Edits to a minibinder against a Sphingomonas GAF domain-containing protein

Target, a GAF domain-containing protein from Sphingomonas: MPQRGLLNRRVRLAHTLGLLSAASDATDAVAILRDHARVIAASDGVTVVRREGDEVAYVAEDAISPLWTGQRFPMARCISGLAIMAGKPILIPDIRNDSRVPMNAYLATFVQSMAMFPIGRAAAIGAYWKHAGPIDPVTVELMPELAAAAREIFDPSAPEVRAAG

Starting binder: MSELFRGLIALAEILSKIGRERAKFRERIAKRMFRQVKIVIKELGEEGLERIEKAFEELYEAAKSGDKKKIKKAFKKFEKVVIEVYEEEQ

Predicted complex (target, then binder):
């Protein structure tokens, strides 16, 4: 049976999807994600990241201590960029055992494990924990639904492979 | 349980505000919300919640129509059903 935490987090997901459906633009959507994604992820932090050319910009966060808001990184040199380019989530149960992690950016933070959920090819939501370990399967279930809804706002030109012909 | 019931009403309120003049992408996001609400209701596993699920489906269909009168009527019905089920379980 699903735990009560799953049910409450799914209610928060549905609420957040409703707020996104009424969002005015991507700026509103960033704020909605900042304000709600951490509860859905059940994490110690979240970031909202936007692609800007061949870089990503960390544009918002909600975390127990500062992460990277206001900073920019080349897409090939950060987990958010890698997830956007791959088009699928990246799960890292222990950042010290994953060569993709740019450890210099993580040394001064609380982060020991993380997951990155791309929003189409235009953005990403990061979730971060202060303890290493397997990524919460409820997070892995719910966050892609949030990212898929946000895609309609951040990456509207990427609906997908439709039977257009 | 009362938190969950209040949450269901809040989710329905959001759905009812998505009116008939929505852009197509907003409808796609609202459809995702509706799927999550259905999962929530089914995961409760309570027989009394079948009435809530049916009323929510009616609200979803009204919201798809874009008719503000139908939406308002369906929301009032949903709210009444949720309150009745909650009171019957007290």
């Amino acid at each position: 049976m699903p735990q009560r935490g799953l049910l409450n987090r799914r209610v928060r997901l549905a609420h957040t999807l409703g707020l996104l459906s009424a969002a005015s633009d991507a700026t509103d959507a960033v704020a909605i994600l900042r304000d709600h994604a951490r509860v859905i992820a059940a994490s110690d932090g979240v970031t909202v990241v936007r692609r800007e050319g061949d870089e990503v910009a960390y544009v918002a966060e909600d975390a127990i201590s500062p992460l990277w808001t206001g900073q920019r990184f080349p897409m090939a040199r950060c987990i958010s960029g890698l997830a956007i380019m791959a088009g699928k989530p990246i799960l890292i149960p222990d950042i010290r055992n994953d060569s993709r992690v740019p450890m210099n950016a993580y040394l001064a933070t609380f982060v020991q494990s993380m997951a990155m959920f791309p929003i189409g090819r235009a953005a990403a939501i990061g979730a971060y924990w202060k303890h290493a370990g397997p990524i919460d399967p409820v997070t892995v279930e719910l966050m892609p639904e949030l990212a898929a809804a946000a895609r309609e706002i951040f990456d509207p030109s990427a609906p997908e492979v439709r039977a257009a012909g | 349980m009362s938190e969950l019931f209040r949450g269901l009403i809040a989710l329905a309120e959001i759905l009812s505000k998505i009116g008939r003049e929505r852009a197509k992408f907003r409808e796609r996001i609202a459809k995702r919300m509706f799927r999550q609400v259905k999962i929530v209701i089914k995961e409760l596993g309570e027989e009394g919640l079948e009435r809530i699920e049916k009323a929510f489906e009616e609200l979803y269909e009204a919201a798809k129509s874009g008719d503000k009168k139908k939406i308002k009527k369906a929301f009032k019905k949903f709210e009444k059903v949720v309150i009745e089920v909650y009171e019957e379980e007290q």

All structures and outcomes described here are computed predictions, not measurements.

1. Q36S comes out far behind the starting binder in the prediction. Q36, on binder helix 2, hydrogen-bonds to target R10 and lies against target R10, L13 and A14. Serine may be too short to supply that support in this background, but the mutant cannot be placed reliably on the target.

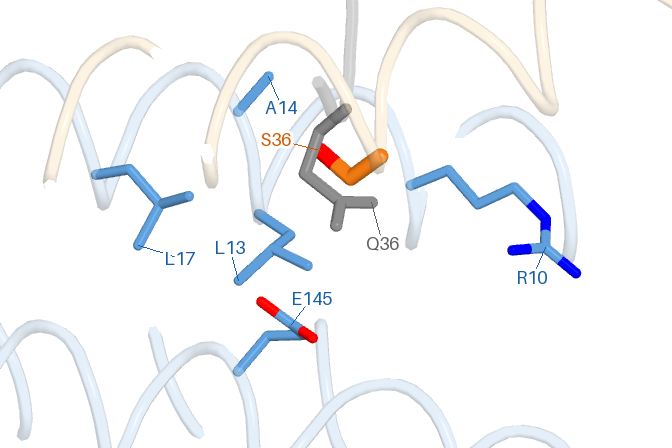
Q36S near target R10, L13 and A14, with the old side chain gray, the new one orange and target residues blue. These views use one predicted model apiece and draw its polar contacts as dashes; the description keeps to bonds found in a majority of the models.

2. I14L, R28K, I29F and V40E together are predicted to be strongly deleterious, leaving the binding mode uncertain. In the parent sequence, I29 nestles among target L17, L20, S21, E152 and I153, and V40 meets target R10 and V11. Phenylalanine might crowd the first site and glutamate might suit the nonpolar V11 poorly, though no edit is isolated.

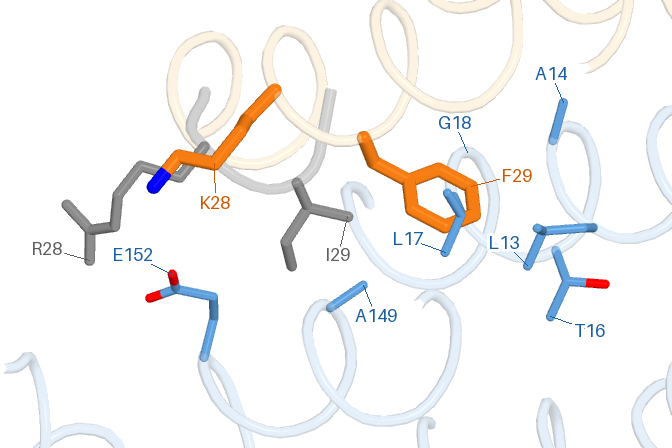
I29F and R28K, overlaid on the parent pose, near target L17, A149 and E152.

3. R28M is expected to hurt greatly. R28, on binder helix 2, forms a salt bridge with target E152. The mutant has no dependable docked structure, but uncharged methionine cannot keep that bridge, which plausibly explains the loss.

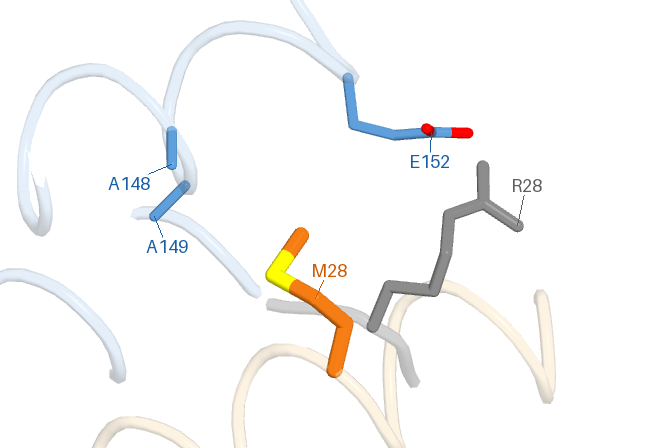
R28M beside target A148, A149 and E152.

4. F25Y comes out behind in the prediction. The binder's loop residue F25 rests against target E152 and I153. An added hydroxyl may be awkward to accommodate, although the mutant's placement is too uncertain to tell.

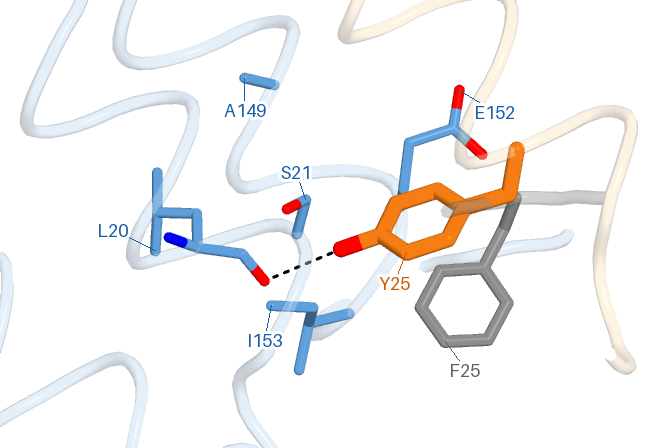
F25Y near target S21, E152 and I153.

5. Combining L11Y, I18S, R32Y and M33H is predicted to be highly deleterious and yields no trustworthy complex. Binder R32 pairs with target E145, while binder L11 and M33 flank target A14 and binder I18 only grazes target S21. Losing the charge and making the other positions more polar could both contribute.

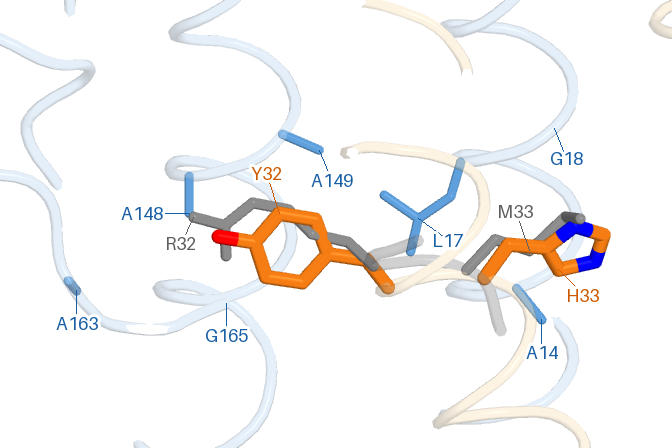
R32Y and M33H near target A14, L17, A148 and A149.

6. The mutant carrying I14Q, F25H, R28Y and E43V falls far behind in the prediction, with its orientation unresolved. It gives up the charges that pair with target E152 and R10, and replaces the isoleucine covering target H15 and G18 with a polar amide. These effects cannot be separated.

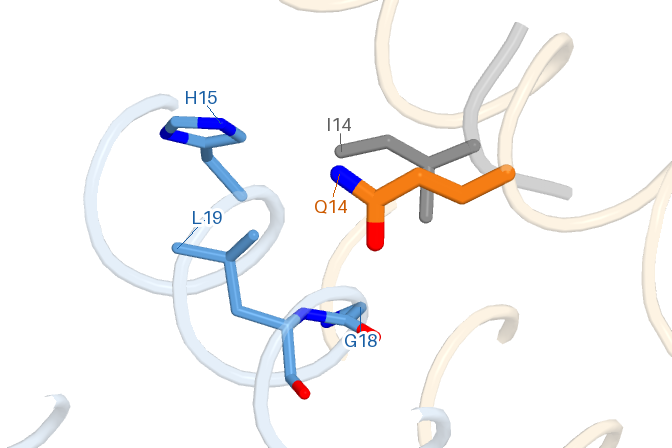
I14Q, overlaid on the parent pose, beside target H15, G18 and L19.

7. Q36D is expected to hurt severely. Aspartate could in principle attract target R10, but no reliable arrangement emerges. It is shorter than glutamine and may put a charge too near the nonpolar target L13 and A14.

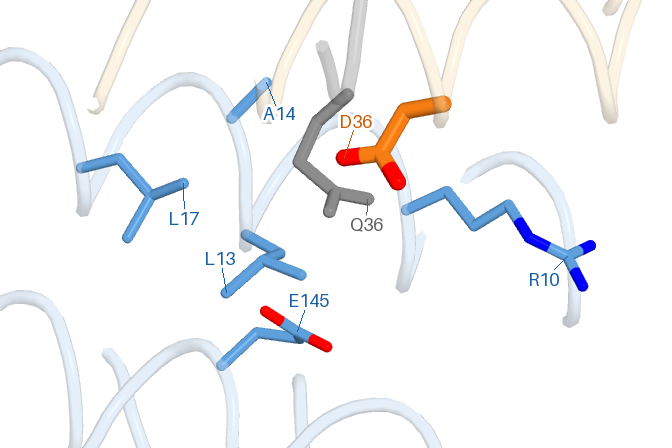
Q36D near target R10, L13 and A14.

8. Together, L4E, I14S, R28L and E43R are predicted to be strongly deleterious, and the new contacts are indeterminate. In the parent sequence, L4 touches target L7 and E43 pairs with target R10. Likely costs include reduced hydrophobic contact from binder helix 1, repulsion from target R10 and loss of the bridge to target E152.

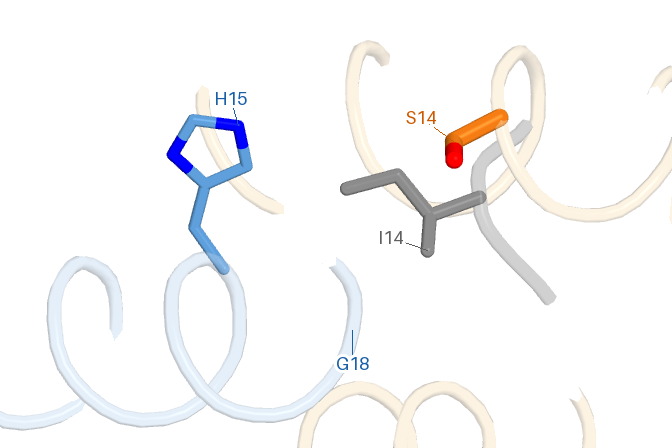
I14S, overlaid on the parent pose, beside target H15 and G18.

9. L11F is predicted to be neutral and is not retained. Leucine on binder helix 1 lies against target A14 and H15, whereas phenylalanine only brushes A14. The larger ring appears to add nothing useful.

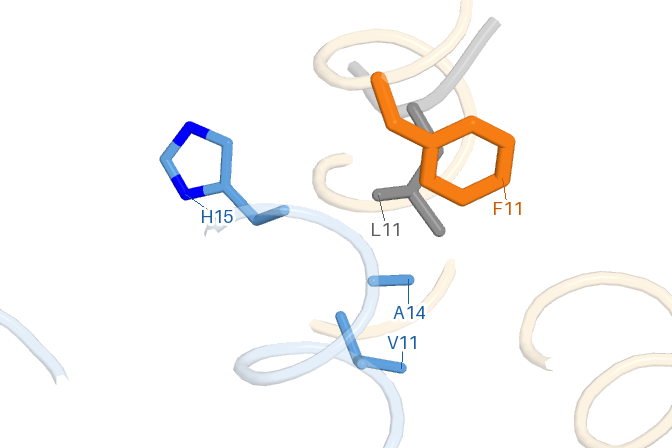
L11F beside target V11, A14 and H15.

10. L4Y, L11Y, F25V and E43W jointly come out far behind in the prediction, without a credible docking geometry. Bulky rings replace side chains facing target L7, R10, A14 and H15, while the loop residue against target I153 shrinks. Crowding and the lost salt bridge to target R10 are possible causes.

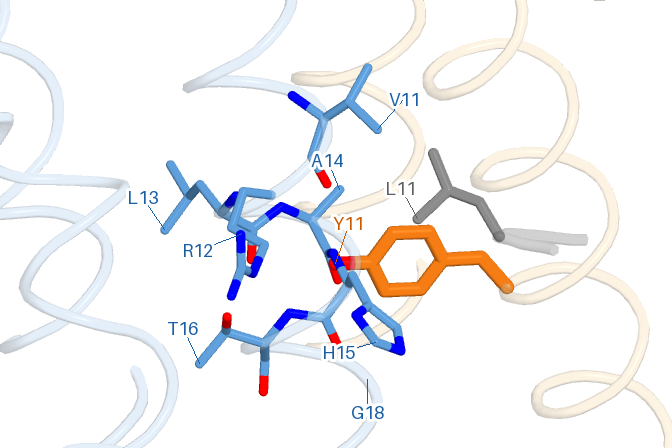
L11Y, overlaid on the parent pose, near target V11, A14 and H15.

11. R26K is expected to help, and this mutant becomes the parent sequence. Arginine in the binder loop hydrogen-bonds to the backbone of target S21 and A23. Lysine keeps the A23 bond, engages S21 backbone to backbone and also reaches target I153. Binder I18 and K24 gain contacts with target G18 and A22, respectively, suggesting that the region settles more closely.

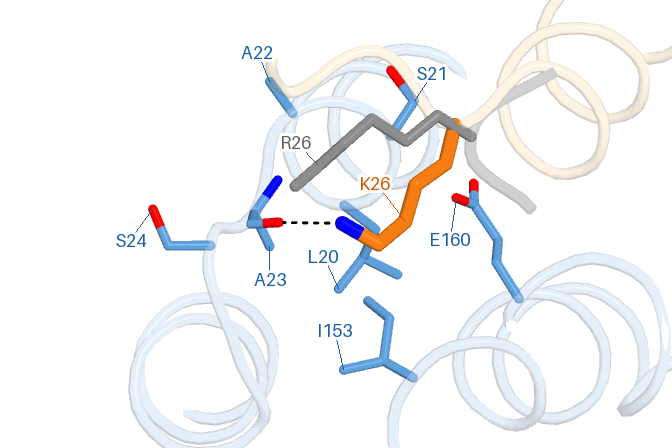
R26K near target S21, A23 and I153.

12. I18V comes out ahead in the prediction and is carried forward. Isoleucine on binder helix 1 touches target G18 and A22, and valine retains only A22. A smaller side chain may ease the fit, but the contacts alone do not explain the gain.

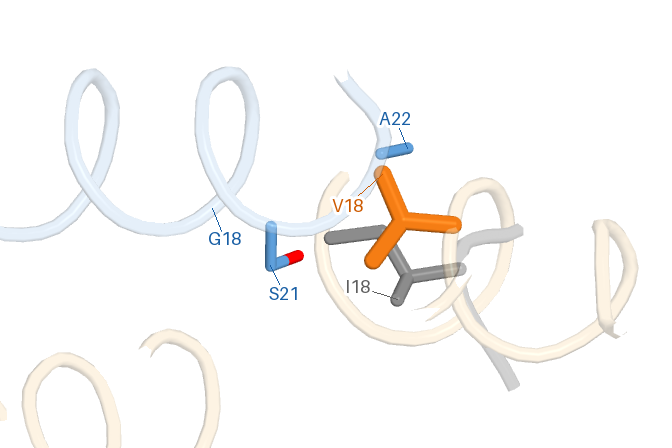
I18V beside target G18, S21 and A22.

13. L11F, applied to the updated parent sequence, is predicted to be strongly deleterious. Leucine now contacts target V11 as well as A14 and H15, and phenylalanine loses V11. The same edit was neutral in mutant 9, so its cost may depend on how well the leucine is already seated.

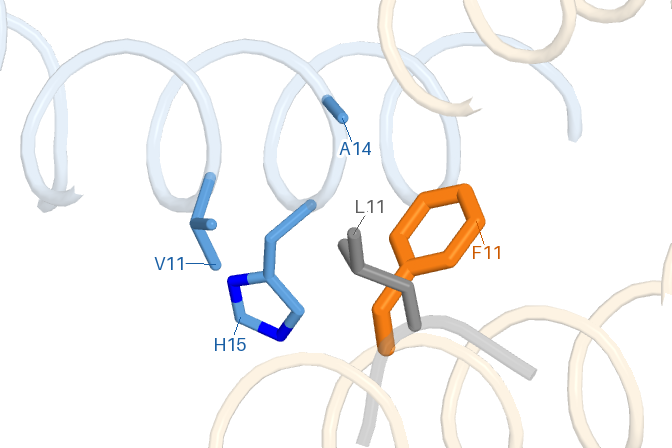
L11F with target V11, A14 and H15.

14. G7W, K26N, I29Q and V37F are expected to hurt greatly in combination. Binder N26 trades the backbone bonds to target S21 and A23 for a hydrogen bond to target E152, and binder Q29 loses hydrophobic contact with target L17, L20 and I153. Binder F37 stays marginal. Binder W7 gains target V11, R12 and H15, and new salt bridges form to target E145 and E152, but these apparently cannot offset the losses, which include binder L11's contacts with target V11 and H15.

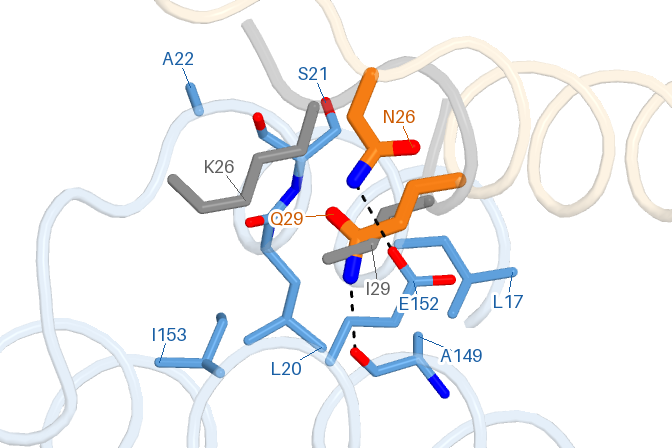
I29Q and K26N near target L20, S21, E152 and I153.

15. K26R, A30I, M33F and Q36S together come out far ahead in the prediction, and all enter the parent sequence. Binder R26 preserves lysine's contacts and adds a hydrogen bond to the backbone of target S24. Binder F33 covers target A14, L17 and G18 as methionine did, perhaps more snugly, since alanine and glycine leave room for a ring. Binder I30 only skims target S21, and binder S36 keeps target A14 but loses L13 and the bond to R10. On helix 1, binder L4, L8 and A10 gain target R4, V11 and H15, respectively, while binder V18 and K24 release target A22. No single edit can be credited: Q36S alone was predicted to hurt, and K26R reverses a favorable edit, so context probably matters.

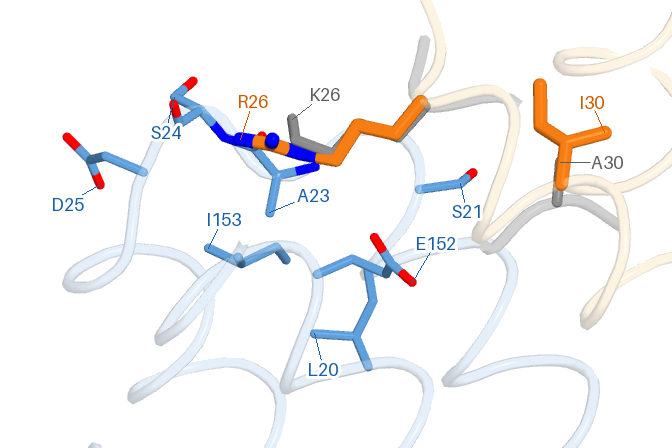
K26R and A30I near target S21, A23, S24 and I153.

16. F25Y is predicted to be highly deleterious. Binder F25 now lies against target S21 and A22, whereas tyrosine makes no persistent contact. Binder L4 also loses target R4 and N8, and binder L8 loses target V11, suggesting that the hydroxyl disturbs the fit well beyond the loop.

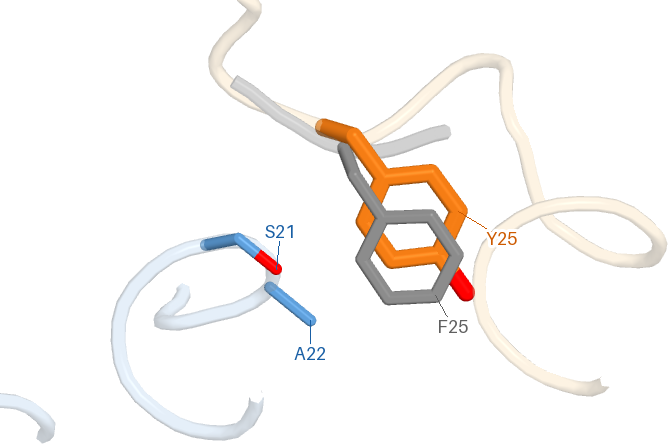
F25Y beside target S21 and A22.

17. E3Q falls far behind in the prediction. Glutamate on binder helix 1 only grazes target N8 and R12, and glutamine has no lasting contact. Binder L4 and L8 lose the same contacts as in mutant 16, although binder E43 gains target L7. Attraction to target R12 may help position the helix, but such slight contact hardly explains so large an effect.

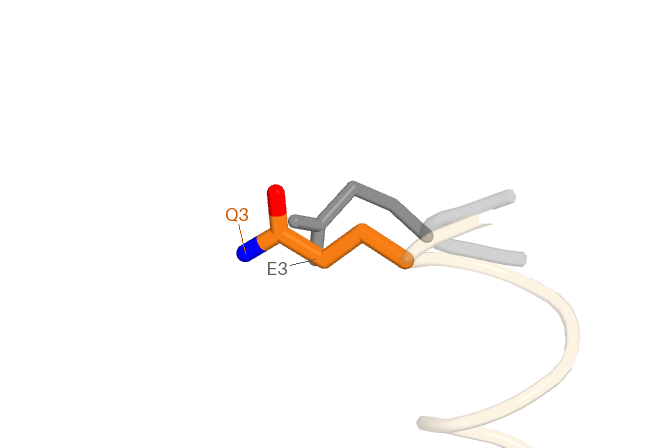
E3Q, with the parent binder overlaid on the new pose and no target residue close enough to draw.

18. I29M is expected to hurt severely. Binder I29 fits among target L20, S21, A149, E152 and I153, and the mutant cannot be docked with confidence. Because methionine is also hydrophobic, the site probably favors isoleucine's compact, branched shape.

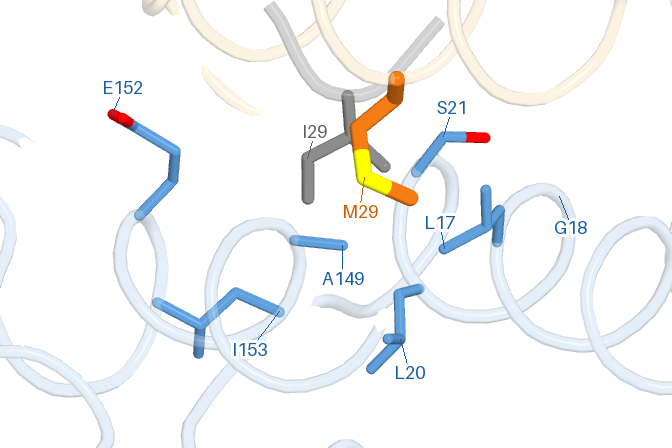
I29M among target L20, S21, A149, E152 and I153.

The best design is mutant 15, which is predicted to be far ahead of the start and has a confidently modelled interface. Its net edits are I18V, A30I, M33F and Q36S, with position 26 back at arginine.

Final binder: MSELFRGLIALAEILSKVGRERAKFRERIIKRFFRSVKIVIKELGEEGLERIEKAFEELYEAAKSGDKKKIKKAFKKFEKVVIEVYEEEQ

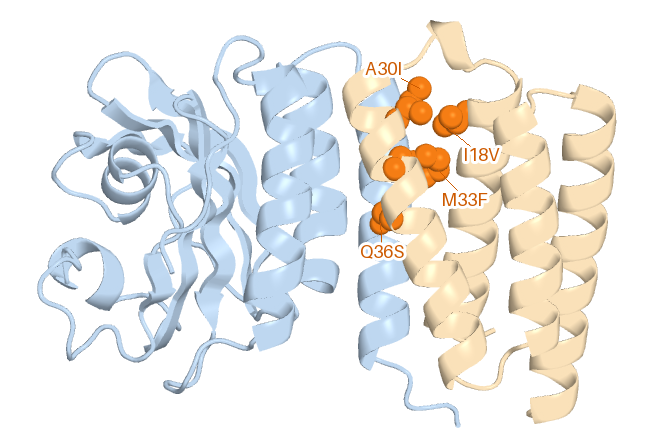
The final complex, with the target pale blue, the binder pale orange and side chains that differ from the start as orange spheres.

The predictions favor a hydrophobic binder face along the target helix running through L7, V11, A14, L17 and G18. Binder L4, L8, L11, I14, F33 and V40 supply it, while a branched isoleucine at 29 fits between target L20 and I153. In the binder loop, they favor phenylalanine at 25 and a long basic side chain at 26, where hydrogen bonds reach the target backbone around S21 and A23. Complementary charges border this face: binder R28 and R32 pair with target E152 and E145, and binder E43 and E89 with target R10 and R4. Of these, only R28 is tested alone.

The predictions disfavor tyrosine at 25, methionine at 29 and removal of the charge at 3 or 28. Aromatic residues at 11 are neutral at best, and polar residues at 14 appear only in unfavorable combinations. At 36, aspartate is disfavored, and serine is tolerated only in the company of other edits.